The starting design is a 120-residue nanobody that sets all three of its binding loops, CDR1 to CDR3, against the protein component of bacterial ribonuclease P. The complexes described here are computer models, and every binding outcome is predicted from them rather than measured.

Target: MPECFAQHERIKRKTDFQRVYQEGSKRVSSSFILYSTIEQGRSYCRLGITASRKVGNAVVRNRCKRVLREIFRRHKPLLPQGMDIVVVVRRAMTEKRYHEILDEFCCALS

Starting nanobody: QVQLVESGGGVVQPGRSLRLSCAASGYTGDMFYNGWYRQAPGKQRELVASIDGIDGTINYADSVKGRFTISRDNSKNTMYLQMNSLKPEDTAVYYCATSHNPQSDEYDYWGQGTQVTVSS

Predicted structure:
């Protein structure tokens, strides 16, 4: 199956982002701050990504989002069911290679 | 709702120091942007110091660099402004401000302010 980032796997609503920031577990790395929580009654995981204009221009921010979505697509079968993940991108991520960001992501969720 | 309460203002002589505190209550998550602002009579509110809670960047207005230090104690949910070598031109009402929205450069919450007066 093509590994797309399906609509139902996206955290879109402001209230959902705020809930995860407030209730979730926080893990800080050089590339991002990762928040996570587990939602009862749901089997699939969701990903939300925040990248402010301080991170860079639209091209830079879109690259960061693309990298995180790819990491999520490839690793979601290894995640607990019903996990909501919100990633707040830090400026340092823009200077990192995919492998470095992947290591940080996996470490944050371990 | 988040409430910010400033304290530590007062009247001091030039050259002396004050430490302002900004305590947040009703807050259960991260405050991503934090700052101190001041407003002198008849003037516009201006940035004094800020902390970016995402990447840790600290900024100061040129007029206070080397004299003021912003800091945060996460265990007490409190932000501080250490003001050394105070000058009469530092006389103003000082406000703290915070934001819980990492997408926005604007502050969501403002304190009521504390008066700082530097005079002989």

Numbering runs sequentially along each chain and follows no antibody scheme. The binder's Phe32, Ile54 and Pro102 cover a patch formed by the target's helical Tyr21 and its strand residues Tyr35, Thr50 and Val88. Around this patch, binder Asp30, Asp52, Asp55 and Asp105 form salt bridges with target Lys26, Lys54, Arg91 and Arg53, respectively. Each variant is compared with the baseline, the best design up to that point.

The mutation p.Gln103Glu, in CDR3, is predicted to impair binding. The glutamine rests on target Thr50 and hydrogen-bonds to the backbone of Ala51, whereas the variant cannot be placed reliably. Glutamate has a similar shape but brings a charge and no hydrogen-bond donor, which may suit this spot poorly.

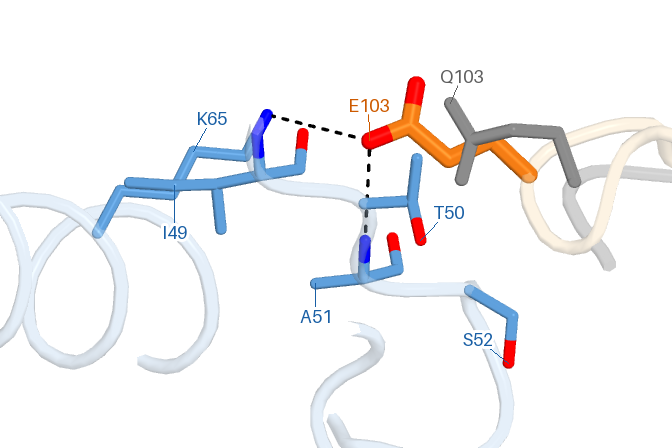
p.Gln103Glu is shown with the old side chain in gray, the new one in orange, and target residues including Thr50 and Ala51 in blue. Dashes in these pictures mark polar contacts in a single prediction; the text follows the consensus of the predictions, so the two can differ.

With p.Asp30Glu, in CDR1, the modelled interface deteriorates. Asp30 lies against target Lys26 and Tyr35, pairing with the lysine and hydrogen-bonding to the tyrosine. The variant keeps the charge yet finds no dependable pose, suggesting that side-chain length matters.

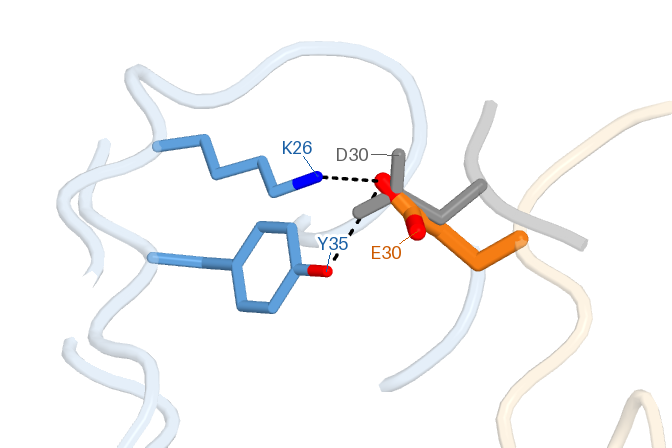
p.Asp30Glu is shown beside target Lys26 and Tyr35.

In CDR3, p.Pro102Asp is computed to be unfavorable. Proline nestles among target Tyr21, Thr50 and Val88, and with aspartate the docking becomes uncertain. Burying a charge on this largely nonpolar patch is probably costly, as is losing proline's rigidity.

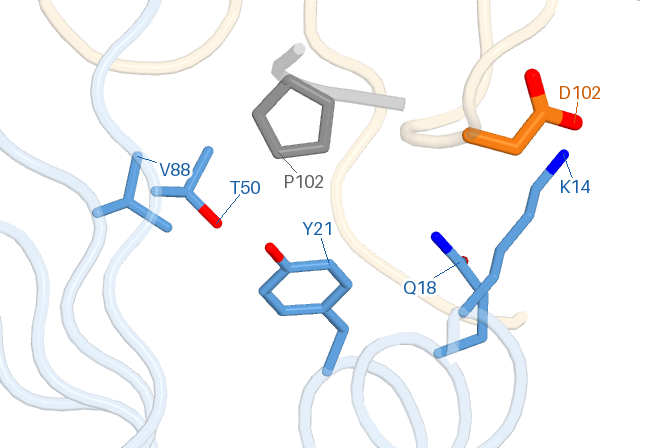
p.Pro102Asp, laid onto the baseline's pose, appears with target Tyr21, Thr50 and Val88.

The CDR2 mutation p.Asp52Glu is predicted to diminish binding. Aspartate pairs with target Lys54, but the variant's contacts cannot be assigned. Since the charge is unchanged, the longer side chain may simply fit less well.

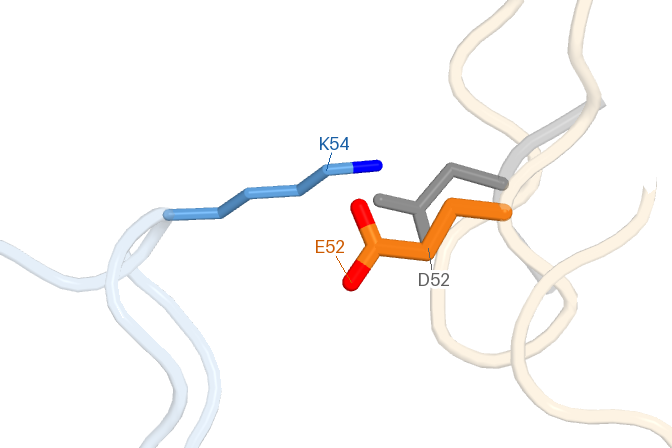
p.Asp52Glu is shown with target Lys54.

With p.Ile58Thr, also in CDR2, the modelled interaction gets weaker. Ile58 has no persistent contact with the target, so the contacts do not explain why the variant's placement becomes unreliable.

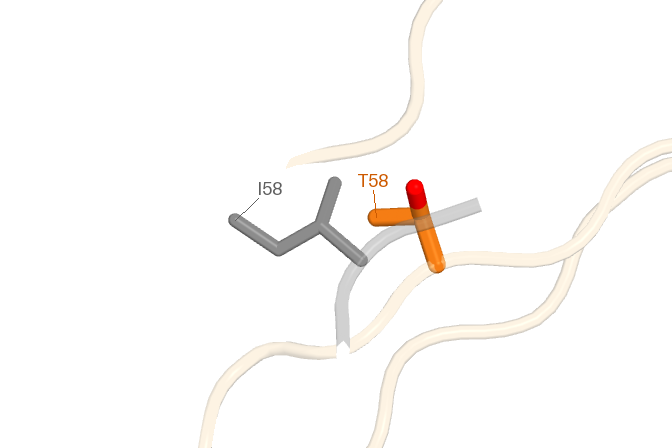
p.Ile58Thr is shown with no target residue close enough to draw.

Back in CDR1, p.Asp30Met is predicted to impair binding. No clear binding mode emerges, plausibly because methionine cannot reproduce aspartate's salt bridge to target Lys26 and is a poor hydrogen-bond partner for Tyr35.

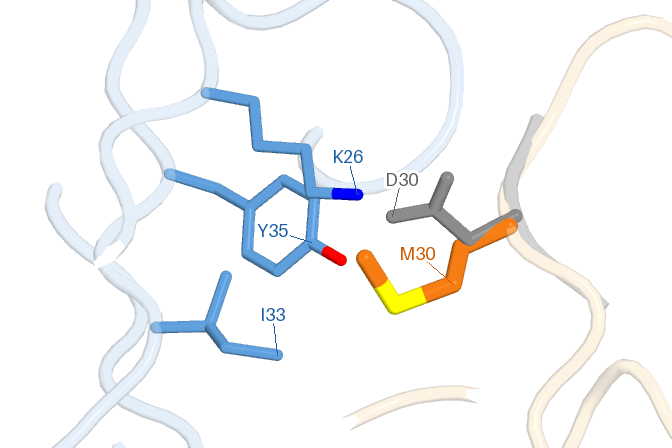
p.Asp30Met, overlaid on the baseline's pose, appears with target Lys26, Ile33 and Tyr35.

The modelled interface deteriorates with p.Pro102Leu. Leucine is nonpolar, yet it yields no trustworthy arrangement to replace proline's fit against target Tyr21, Thr50 and Val88. Together with the aspartate result, this points to the ring's compact shape or its restraint on the loop.

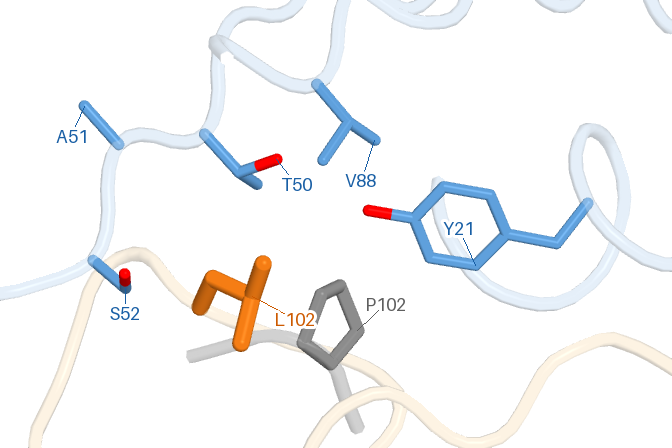
p.Pro102Leu is shown among target Tyr21, Thr50 and Val88.

The mutation p.Asp30Phe is computed to be unfavorable. An aromatic ring could in principle stack on target Tyr35, but the complex is poorly defined. Added bulk and the loss of aspartate's polar bonds to Lys26 and Tyr35 are likely reasons.

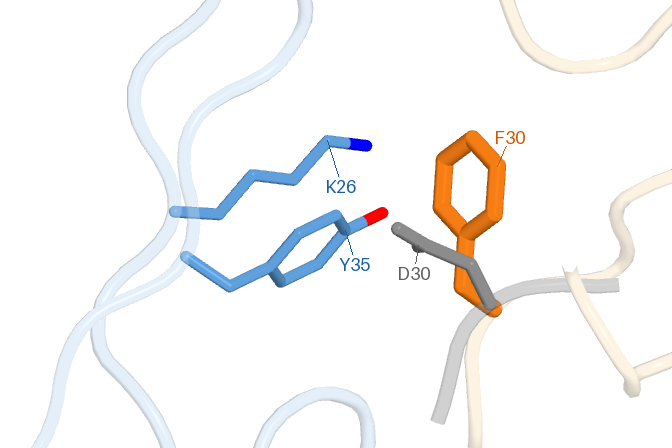
p.Asp30Phe is laid onto the baseline's pose beside target Lys26 and Tyr35.

At the same position, p.Asp30Leu is predicted to diminish binding. Leucine branches much as aspartate does, but it offers target Lys26 and Tyr35 no polar partner, and the pose is in doubt. Shape alone appears insufficient, as charge alone does with glutamate.

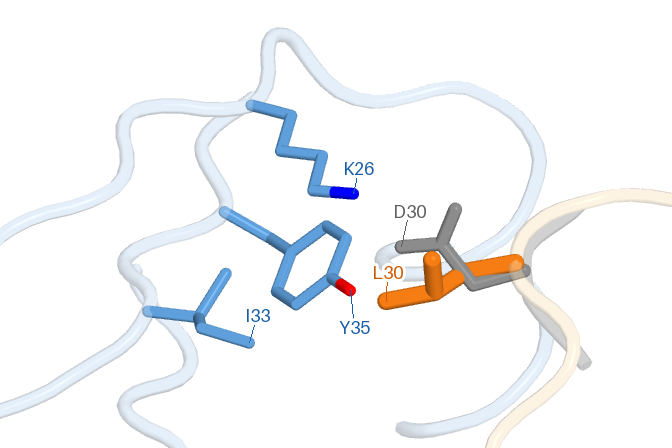
p.Asp30Leu is superimposed on the baseline's pose with target Lys26, Ile33 and Tyr35.

With p.Asp52Tyr, the modelled interaction gets weaker. A large neutral ring replaces the acid paired with target Lys54, and the binder has no settled position. Both tyrosine and glutamate are bigger than aspartate, so crowding could account for the two results.

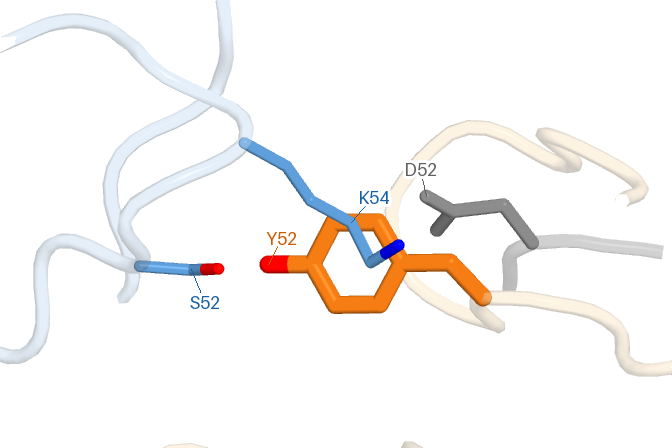
p.Asp52Tyr is shown near target Ser52 and Lys54.

The CDR1 mutation p.Tyr33Gln is predicted to impair binding. Tyr33 leans on target Lys54, while the variant gives no reliable contacts. Glutamine presumably lacks the broad face that an aromatic ring offers a lysine side chain.

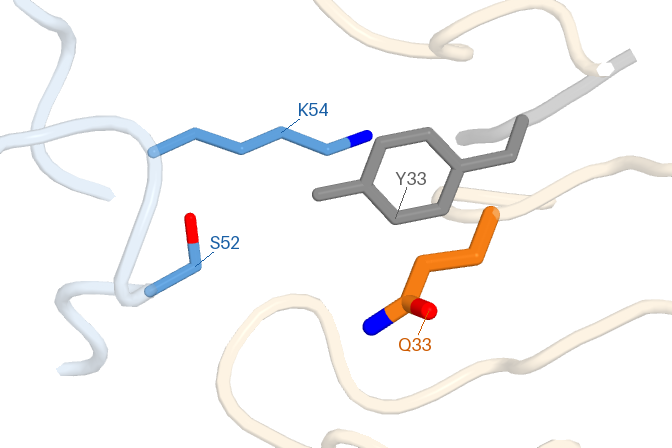
p.Tyr33Gln appears with target Ser52 and Lys54.

In CDR2, p.Thr57Ser is computed to be unfavorable. Threonine only grazes target Arg91, and removing its methyl group leaves the docking ambiguous. A little nonpolar surface may matter here, though so faint a contact is thin evidence.

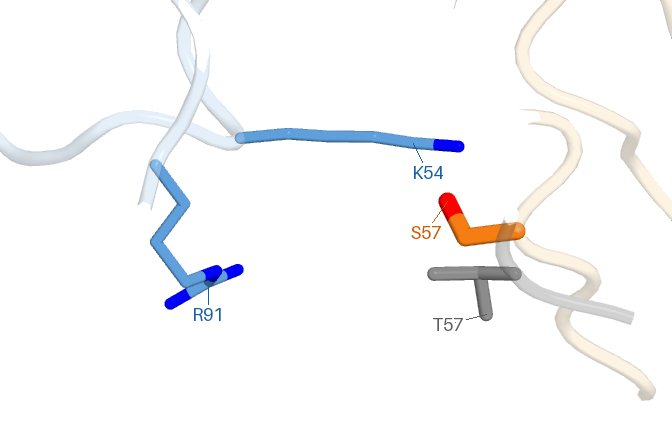
p.Thr57Ser is shown with target Lys54 and Arg91.

The modelled interface deteriorates with p.Tyr33Asp. An acid might attract target Lys54, but no convincing pose supports such a pairing. As with glutamine, losing the ring that rests against the lysine is the likely cost.

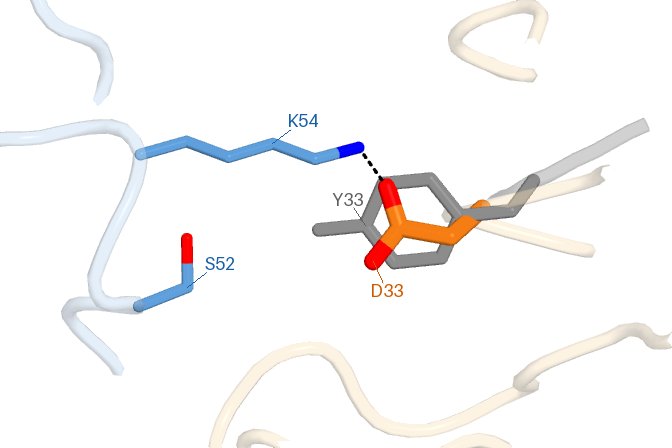
p.Tyr33Asp appears beside target Ser52 and Lys54.

The CDR3 mutation p.Asp105Phe is predicted to diminish binding. Phenylalanine cannot keep aspartate's salt bridge with target Arg53, which may be why the variant's placement is uncertain.

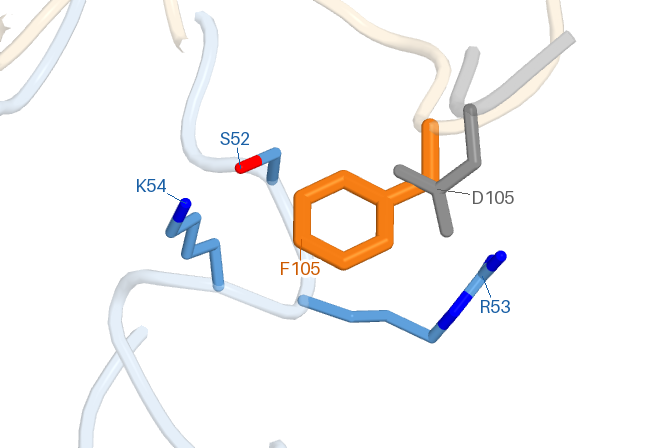
p.Asp105Phe is shown with target Ser52, Arg53 and Lys54.

The mutation p.Thr57Ile is predicted to improve binding. Where threonine only brushes target Arg91, isoleucine packs against it, probably using the nonpolar part of the arginine side chain. This also fits the poorer result with the smaller serine. Meanwhile, binder Asp55 moves its salt bridge from Arg91 to Arg90 and lies against that residue. Ile57 joins the baseline.

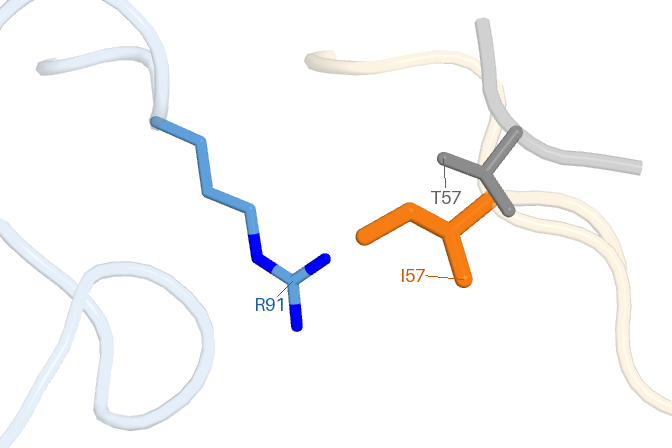
p.Thr57Ile is shown beside target Arg91.

With p.Gly56Ser next door, the modelled interaction gets stronger. Glycine makes no lasting contact, whereas serine lightly touches target Arg90, and binder Asp55 leaves Arg90 to pair with Arg91 again. Serine may help by limiting the loop's flexibility as much as through its own contact. The baseline now carries Ser56 and Ile57.

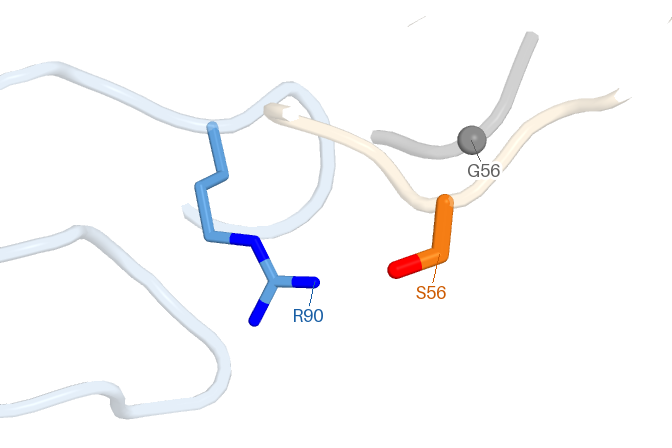
p.Gly56Ser is shown beside target Arg90.

In CDR3, p.Glu106Gly is predicted to boost binding. Neither residue engages the target steadily, so the effect seems indirect, perhaps through a more adaptable loop. Elsewhere, binder Ser56 gains a hydrogen bond to target Arg90, while binder Asp52 loses its salt bridge to Lys54, suggesting that this bridge is dispensable here. Gly106 is carried forward.

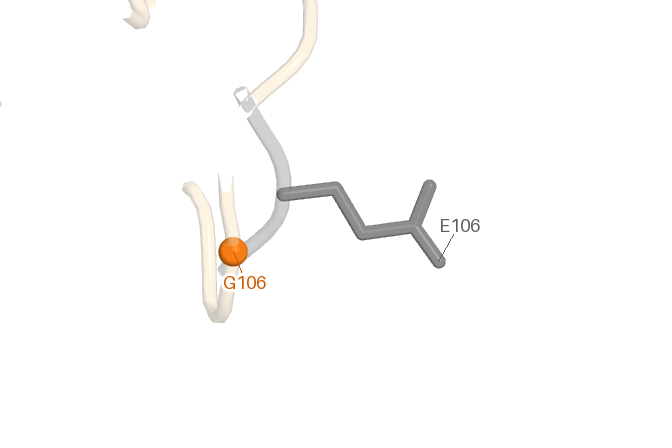
p.Glu106Gly is shown with no target residue within drawing range.

On this baseline, p.Ile58Thr is predicted to impair binding severely. Neither side chain holds a contact with the target, but the neighboring contacts rearrange: binder Asp55 abandons target Arg91 for Arg90, and Ser56 loses its hydrogen bond to Arg90. Ile58 may support the shape of CDR2, which would fit the setback in both backgrounds. The baseline keeps isoleucine.

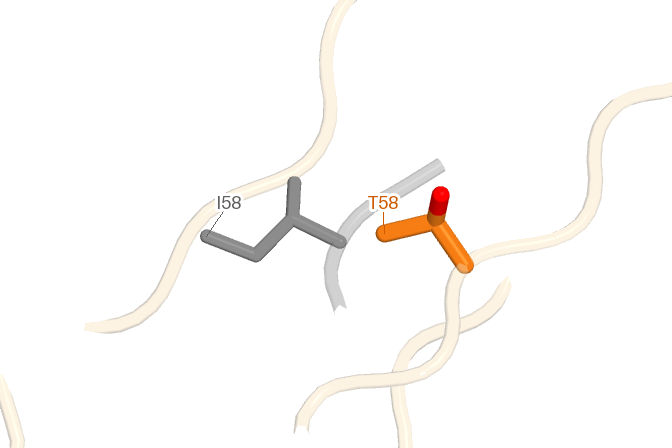
p.Ile58Thr appears without target residues, none being near enough to draw.

With p.Gln103Ser, predicted binding is essentially unchanged. In this baseline, glutamine lies against target Thr50 without its earlier hydrogen bond to Ala51. Serine just skims Thr50 and Ser52, and binder Phe32 loses its contact with target Val88. That a small neutral residue is tolerated suggests glutamate's problem is its charge, although the backgrounds differ. Gln103 stays.

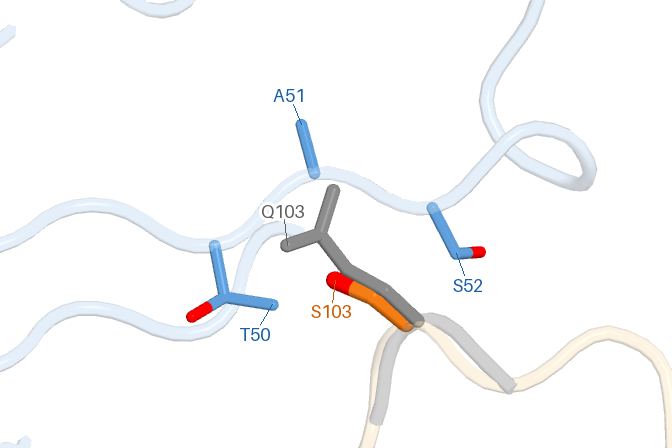
p.Gln103Ser is shown with target Thr50, Ala51 and Ser52.

The best design combines p.Gly56Ser, p.Thr57Ile and p.Glu106Gly. It is predicted to bind far better than the start, and its interface is modelled with confidence.

Final nanobody: QVQLVESGGGVVQPGRSLRLSCAASGYTGDMFYNGWYRQAPGKQRELVASIDGIDSIINYADSVKGRFTISRDNSKNTMYLQMNSLKPEDTAVYYCATSHNPQSDGYDYWGQGTQVTVSS

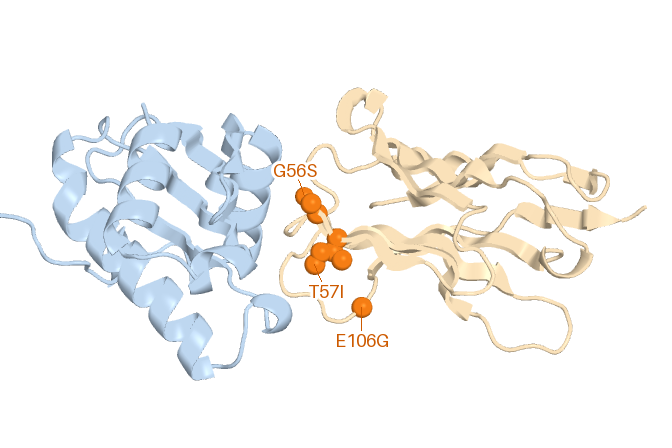
The final complex has the target in pale blue, the binder in pale orange, and the side chains that differ from the start as orange spheres.

For this target, the predictions favor a closely fitted nonpolar center bordered by short acidic side chains. Binder Phe32, Ile54 and Pro102 cover the target's Tyr21, Tyr35, Thr50 and Val88, with proline preferred at 102. Aspartates at binder positions 30, 55 and 105 meet target Lys26, Arg91 and Arg53, and an aromatic ring at 33 rests on Lys54. In the final model, binder Tyr27 and His100 also hydrogen-bond to target Gln18, though no variant tests them.

Near the target's Arg90 and Arg91, the predictions favor a small polar serine at binder position 56 and a nonpolar isoleucine at 57, although the latter's packing is not among the final model's main contacts. Away from direct contact, they favor isoleucine at 58 and glycine at 106. They argue against lengthening Asp30 or making it hydrophobic, enlarging Asp52, removing the ring at 33, putting an acid at 102 or 103, and trading Asp105 for an aromatic. Those warnings come from variants of the starting design with uncertain poses, so they say more about which side chains are preferred than about why.